# Nanobody design against a DUF4279 domain-containing protein from Caryophanon tenue

Target sequence: MAQTTLYAYLQFRGNDDFPLEVVTERLGIEPTTTWKVGDRVREIMPLERFYTSWEYKVAKRETRYVEDVLQPIYDLFSTKATMICALKEELQMDVHIALVMEVEQGDMPGFEVTAAYSQFLSSIGASLDVDMYIYPFEEREMDA

Starting nanobody, numbered sequentially along the chain: EVQLVESGGGLVQAGGSLRLSCVASGIRPRLGFAAWYRQPPGNERDWVATIDRRYTKYADSVKGRFTVSRDNAKNTLYLQMNSLEPEDTATYYCWDYDNDIWGQGTLVTVSS

All structures and outcomes here are computed predictions, untested by experiment.

## 1. Variant at positions 54, 56 and 97

The binder received Arg54→Asn and Thr56→Met in CDR2, and Tyr97→Arg in CDR3. Arg54 had rested against target Asp129, Thr56 had grazed target Phe50, and Tyr97 had contacted target Val41 and Arg42. Grafting these swaps onto the starting design improved its predicted grip, making this variant the incumbent, or best so far.

Asn54 hydrogen-bonded to target Arg13, while Arg97 kept Val41 but approached the like-charged target Arg49. Binder Asp52 gained a salt bridge to Arg49, so better polar pairing may have outweighed that repulsion.

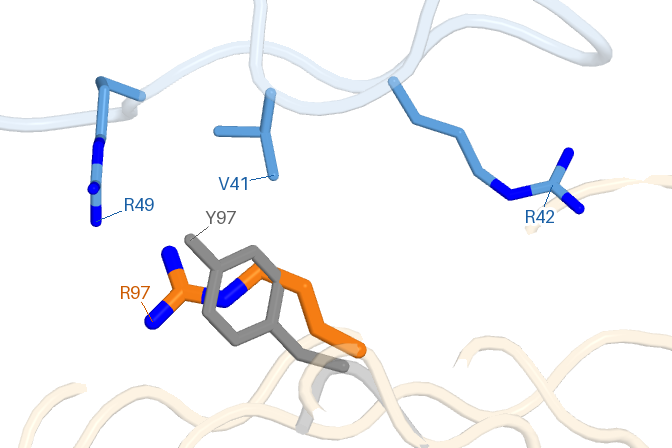
Tyr97→Arg near target Val41, Arg42 and Arg49, with the old side chain gray, the new one orange and target residues blue. Throughout, dashed lines are the polar contacts of just the one model drawn; some don't hold up in repeat predictions, and the text doesn't count them.

## 2. Variant at positions 50 and 55

Thr50→Val and Tyr55→Lys changed two CDR2 residues lying against target Phe50; Tyr55 also touched target Tyr51 and hydrogen-bonded to Asn15. The binder bearing both was predicted to engage the target more tightly and became the incumbent.

Val50 added contact with target Leu47, plausibly because a methyl suits this hydrophobic patch better than a hydroxyl. Lys55 retained the aromatic contacts, despite lying near target Arg13.

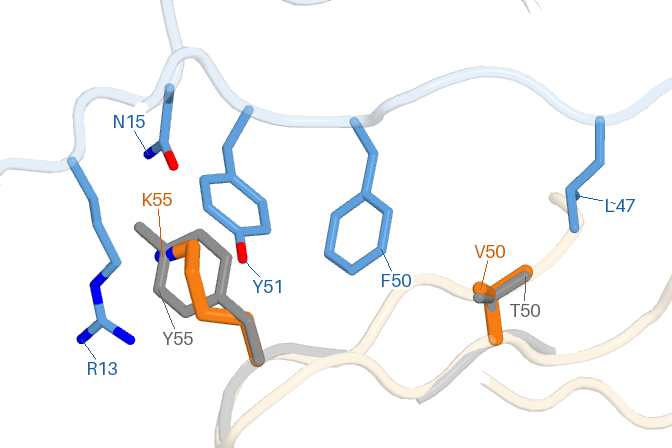
Tyr55→Lys and Thr50→Val with target Arg13, Asn15, Leu47, Phe50 and Tyr51.

## 3. Variant at positions 31, 50 and 95

Leu31→Val (CDR1), Val50→Met and Trp95→Lys (CDR3) came together. Leu31 had skimmed target Tyr133, Val50 had met target Leu47 and Phe50, and Trp95 had covered target Val41, Arg42 and Leu47. The swaps made predicted binding much weaker.

Val31 and Met50 preserved their contacts, but Lys95 scarcely reached target Met45, which binder Tyr37 and Arg45 also released. Losing the broad indole ring was the likeliest cause.

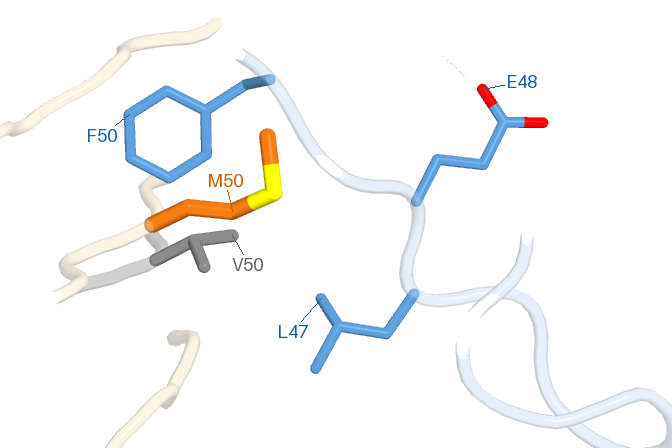
Val50→Met beside target Leu47, Glu48 and Phe50.

## 4. Variant at positions 32 and 99

Gly32→Thr replaced a CDR1 residue that brushed target Tyr133, and Asn99→Thr a CDR3 residue without a stable contact. With both in place, the binder appeared in the model to outbind the incumbent, which it replaced.

Thr32 hydrogen-bonded to Tyr133, and binder Pro29 gained a backbone hydrogen bond to target Tyr135. Thr99 made no lasting contact, so better CDR1 anchoring was the probable explanation.

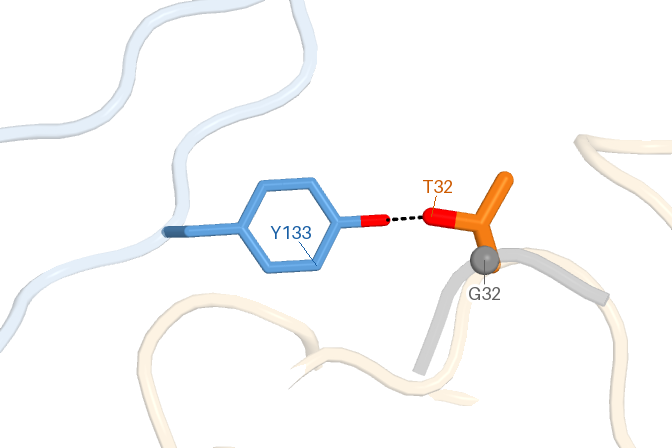
Gly32→Thr next to target Tyr133.

## 5. Variant at positions 30 and 57

Arg30→Lys altered a CDR1 residue that hydrogen-bonded to target Tyr7 and paired with Glu102. Lys57→Tyr altered a CDR2 contact with target Phe50. Grafting them onto the incumbent greatly loosened its predicted grip.

Lys30 lost both polar bonds, perhaps for lack of arginine's reach and multiple donors. Tyr57 added contact with target Tyr51, but binder Asp52 lost its salt bridge. Either swap could have been responsible.

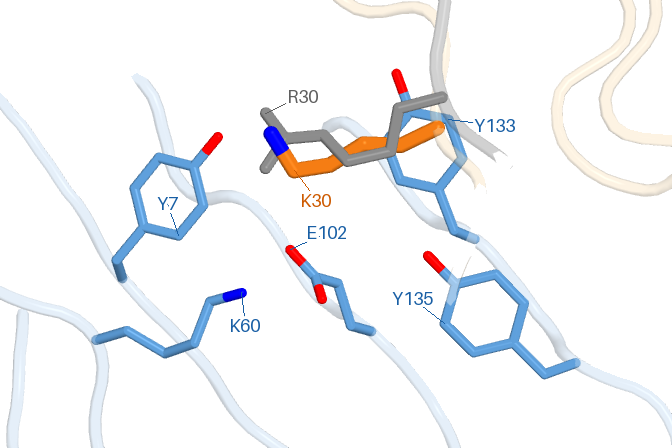
Arg30→Lys among target Tyr7, Lys60, Glu102, Tyr133 and Tyr135.

## 6. Variant at positions 33 and 52

The swaps were Phe33→Leu (CDR1) and Asp52→Arg. Phe33 had leaned on target Val41 and Leu47, while Asp52 had paired with target Arg49 and hydrogen-bonded to Tyr51. This binder was predicted to engage far less tightly than the incumbent.

No reliable pose emerged. Placing a positive charge opposite Arg49 was a plausible cause, though the lost aromatic ring could also have mattered.

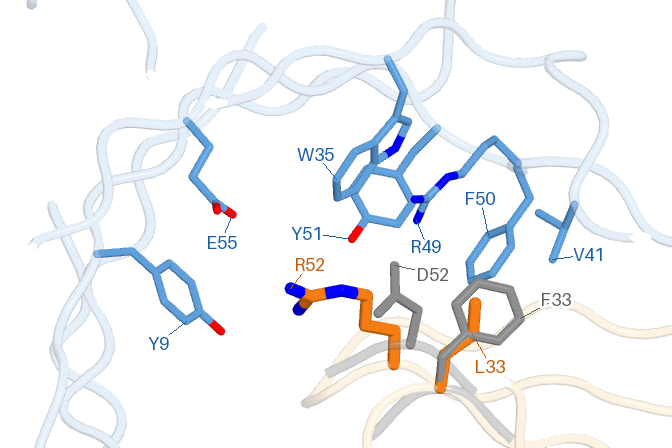
Asp52→Arg and Phe33→Leu, overlaid on the incumbent's pose, near target Val41, Arg49, Phe50 and Tyr51.

## 7. Variant at positions 26 and 57

Gly26→Asn, at a CDR1 position with no persistent contact, accompanied Lys57→Tyr, where lysine had touched target Phe50. The pair made computed binding much weaker.

Tyr57 hydrogen-bonded to target Arg13 and reached Tyr51, but the pose shifted and binder Pro29 left target Tyr135. Tyr57 had now featured in two large setbacks, suggesting that its ring disturbed the fit.

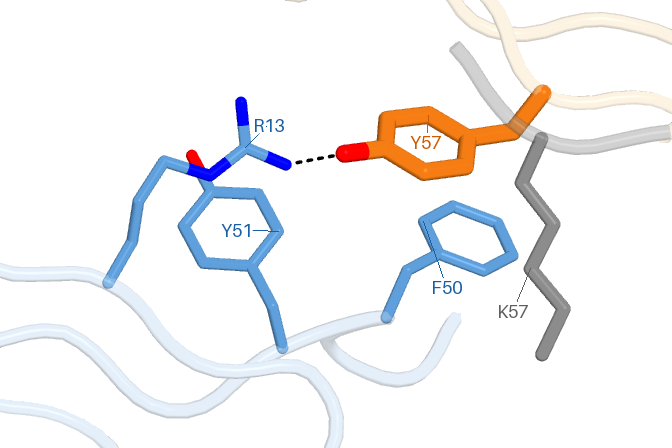
Lys57→Tyr beside target Arg13, Phe50 and Tyr51.

## 8. Variant at positions 28, 30 and 53

Arg28→Glu and Arg30→Lys in CDR1 joined Arg53→Lys in CDR2. The arginines had formed salt bridges with target Glu104, Glu102 and Glu55, respectively. With these swaps, the binder appeared in the model to underperform the incumbent.

Lys53 kept its bridge but lost a hydrogen bond to target Gln11. Both CDR1 bridges disappeared, and Glu28 disengaged, consistent with an acid being unwelcome near Glu104.

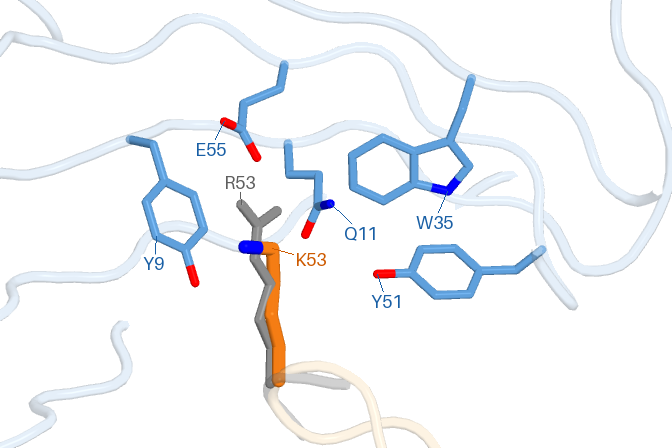
Arg53→Lys with target Tyr9, Gln11 and Glu55.

## 9. Variant at positions 32 and 53

Thr32→Asn and Arg53→Asp replaced a hydrogen-bond partner of target Tyr133 and a residue engaging target Tyr9, Gln11 and Glu55. Grafting them onto the incumbent loosened its predicted grip.

Asn32 preserved its bond. Asp53 hydrogen-bonded to target Tyr9 and His96, but probably paid for trading a salt bridge for proximity to target Asp129 and Asp131.

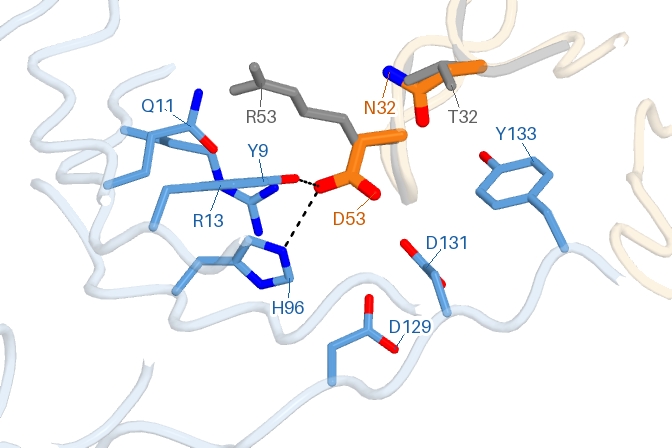
Arg53→Asp and Thr32→Asn near target Tyr9, His96, Asp129, Asp131 and Tyr133.

## 10. Variant at positions 31 and 56

Leu31→Met and Met56→Phe changed residues that only grazed target Tyr133 and Phe50, respectively. The binder bearing them was predicted to engage about as tightly as the incumbent, which stayed.

Both replacements remained marginal to the interface, which probably explained the tolerance.

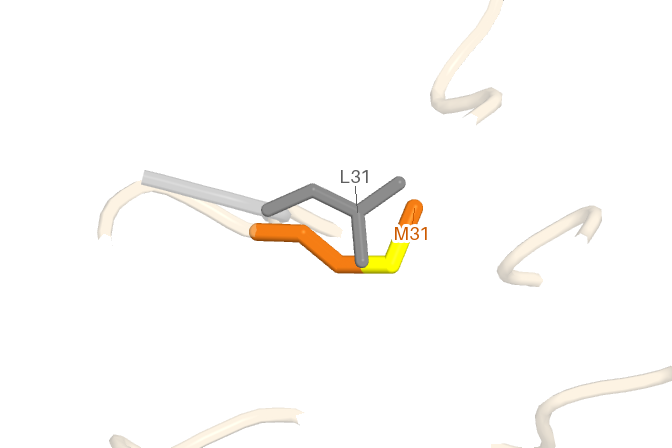
Leu31→Met, with no target residue near enough to draw.

## 11. Variant at positions 53 and 55

Arg53→Gln replaced the partner of target Glu55, and Lys55→Tyr a residue resting on target Arg13, Phe50 and Tyr51. Together they made predicted binding weaker.

Gln53 hydrogen-bonded to target Tyr9, Gln11, Arg13 and Tyr51, and Tyr55 to target Asp94. These neutral bonds apparently could not make up for the lost salt bridge.

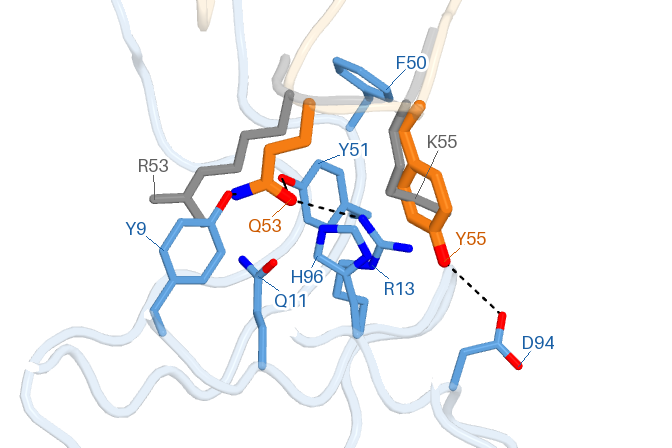
Arg53→Gln and Lys55→Tyr among target Tyr9, Gln11, Arg13, Phe50, Tyr51 and Asp94.

## 12. Variant at positions 29 and 52

Pro29→Tyr changed the CDR1 contact with target Tyr135, and Asp52→Ile the partner of target Arg49 and Tyr51. With both in place, the binder appeared in the model to fall far short of the incumbent.

Its placement was uncertain. Isoleucine could not supply aspartate's polar bonds, and removing proline may have relaxed CDR1.

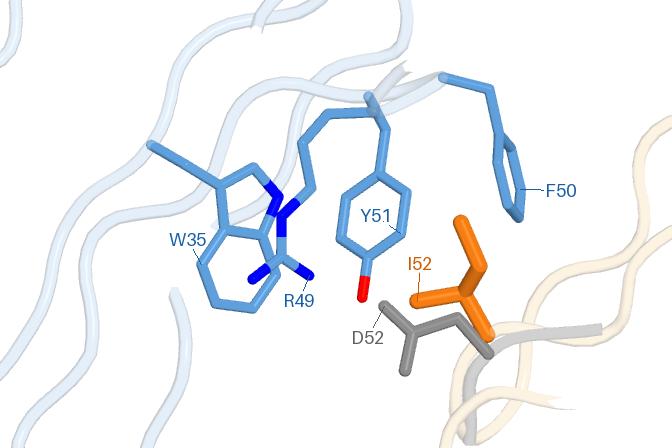
Asp52→Ile, overlaid on the incumbent's pose, near target Trp35, Arg49, Phe50 and Tyr51.

## 13. Variant at positions 50 and 54

Val50→Thr and Asn54→Arg restored two starting residues. Val50 had touched target Leu47 and Phe50, and Asn54 had hydrogen-bonded to target Arg13. Grafting them onto the incumbent loosened its predicted grip.

Arg54 formed salt bridges with target Asp129 and Asp131, but Thr50 lost Leu47, and binder Ala73 lost its backbone bond to target Met132. The new charge pairs may have compromised the wider fit.

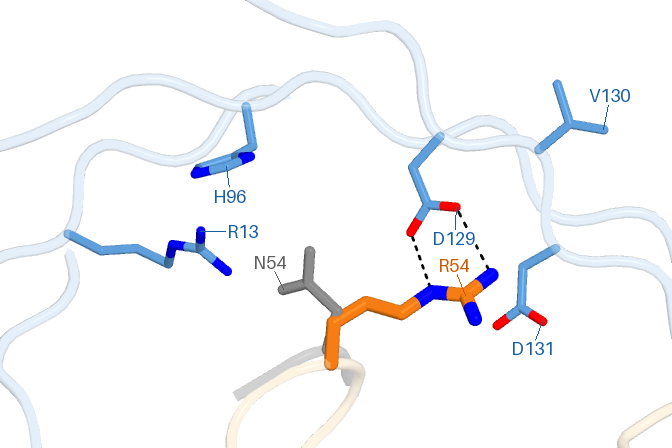
Asn54→Arg near target Arg13, His96, Asp129 and Asp131.

## 14. Variant at positions 31 and 55

Leu31→Pro affected a glancing contact with target Tyr133, and Lys55→Asn the contacts with target Arg13, Phe50 and Tyr51. This binder was predicted to engage less tightly than the incumbent.

Asn55 no longer reached Arg13. Pro31 settled against Tyr133, but neighboring Arg30 lost its bonds to target Tyr7 and Glu102, suggesting that proline reshaped the loop.

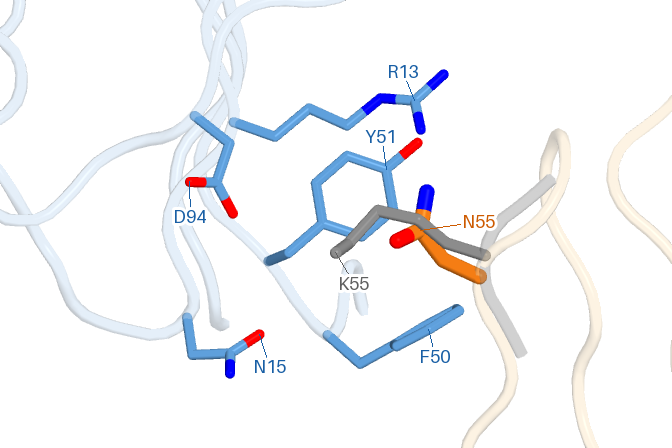
Lys55→Asn beside target Arg13, Phe50 and Tyr51.

## 15. Variant at positions 31, 35 and 53

Leu31→Phe and Ala35→Pro changed light CDR1 contacts with target Tyr133 and Leu47. Arg53→Met replaced the partner of target Gln11 and Glu55. The swaps made computed binding much weaker.

Pro35 pressed against Leu47, Phe31 found no stable partner, and Met53 retained only target Tyr9. Lost polar bonds at position 53 probably compounded weaker CDR1 anchoring to target Tyr7 and Tyr135.

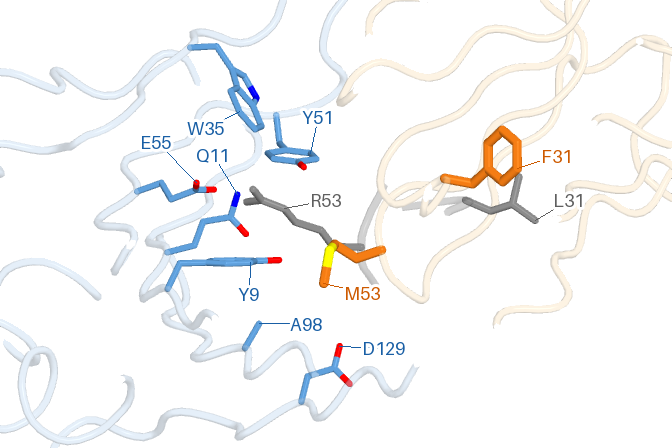
Arg53→Met and Leu31→Phe near target Tyr9, Gln11, Tyr51 and Glu55.

## 16. Variant at positions 26, 50 and 52

Gly26→Glu came with Val50→Ala and Asp52→Gly. Gly26 had lacked a regular partner, whereas the other two had engaged target Leu47, Arg49, Phe50 and Tyr51 between them. With these swaps, the binder appeared in the model to underperform the incumbent badly.

No dependable pose was found, as with both earlier Asp52 replacements. That implicated the aspartate, although it was never changed alone.

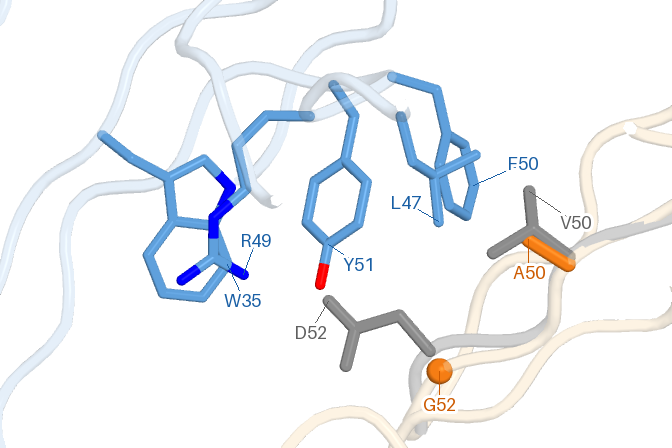
Asp52→Gly and Val50→Ala, overlaid on the incumbent's pose, near target Leu47, Arg49, Phe50 and Tyr51.

## 17. Variant at positions 54 and 97

Asn54→Arg and Arg97→Tyr reverted residues that had contacted target Arg13 and Val41, respectively. Grafting them onto the incumbent greatly loosened its predicted grip.

Arg54 paired with target Asp129 and Tyr97 regained target Arg42, yet binder Pro29 left target Tyr135 and binder Tyr37 lost its bond to the backbone of target Met45. As in variant 13, local gains came with distant losses, though the contacts did not explain the size of the drop.

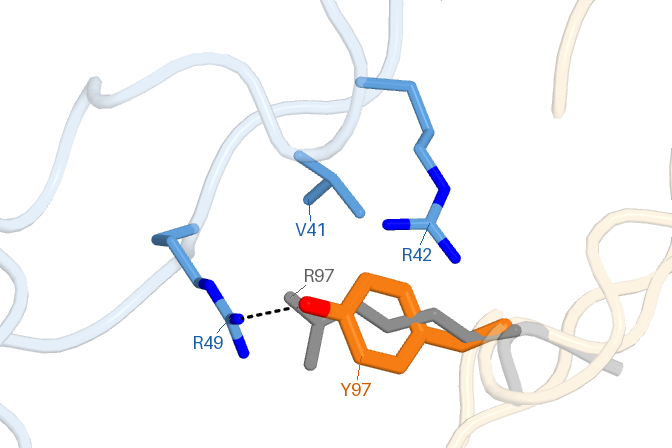
Arg97→Tyr with target Val41, Arg42 and Arg49.

## Final design and what the predictions favor

Variant 4 was best overall, with a confidently modelled interface and far stronger predicted binding than the start. It carried Gly32→Thr, Thr50→Val, Arg54→Asn, Tyr55→Lys, Thr56→Met, Tyr97→Arg and Asn99→Thr.

Final sequence: EVQLVESGGGLVQAGGSLRLSCVASGIRPRLTFAAWYRQPPGNERDWVAVIDRNKMKYADSVKGRFTVSRDNAKNTLYLQMNSLEPEDTATYYCWDRDTDIWGQGTLVTVSS

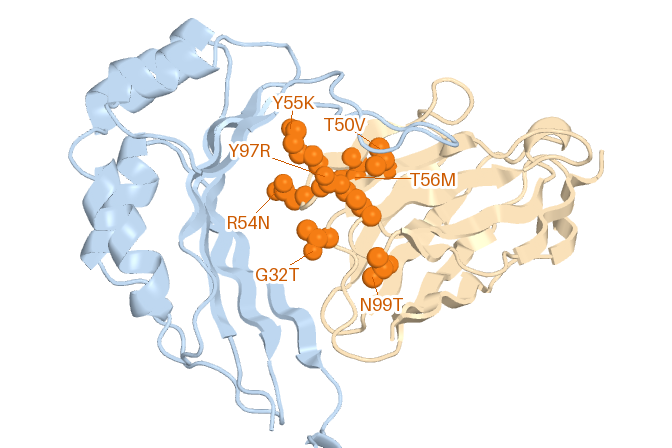
The final complex, with the target pale blue, the binder pale orange and side chains changed from the start as orange spheres.

Because swaps always came in groups, individual preferences remain inferences. The predictions favored arginines at binder positions 28, 30 and 53, facing target Glu104, Glu102 and Glu55, and an aspartate at 52 facing target Arg49. They favored Pro29 against target Tyr135, and small hydrogen-bonding side chains at 32 and 54 for target Tyr133 and Arg13.

The target's loop from Val41 to Tyr51 appeared to want hydrophobic cover from binder Phe33, Tyr37, Val50 and Trp95. Binder Lys55 and Arg97 were accommodated despite nearby positive charges, and positions 31 and 56 tolerated methionine and phenylalanine, respectively. The predictions argued against replacing Asp52, Arg53 or Trp95, and against Lys30, Pro31, Arg54 and Tyr57. They favored preserving the existing anchors over adding local contacts at their expense.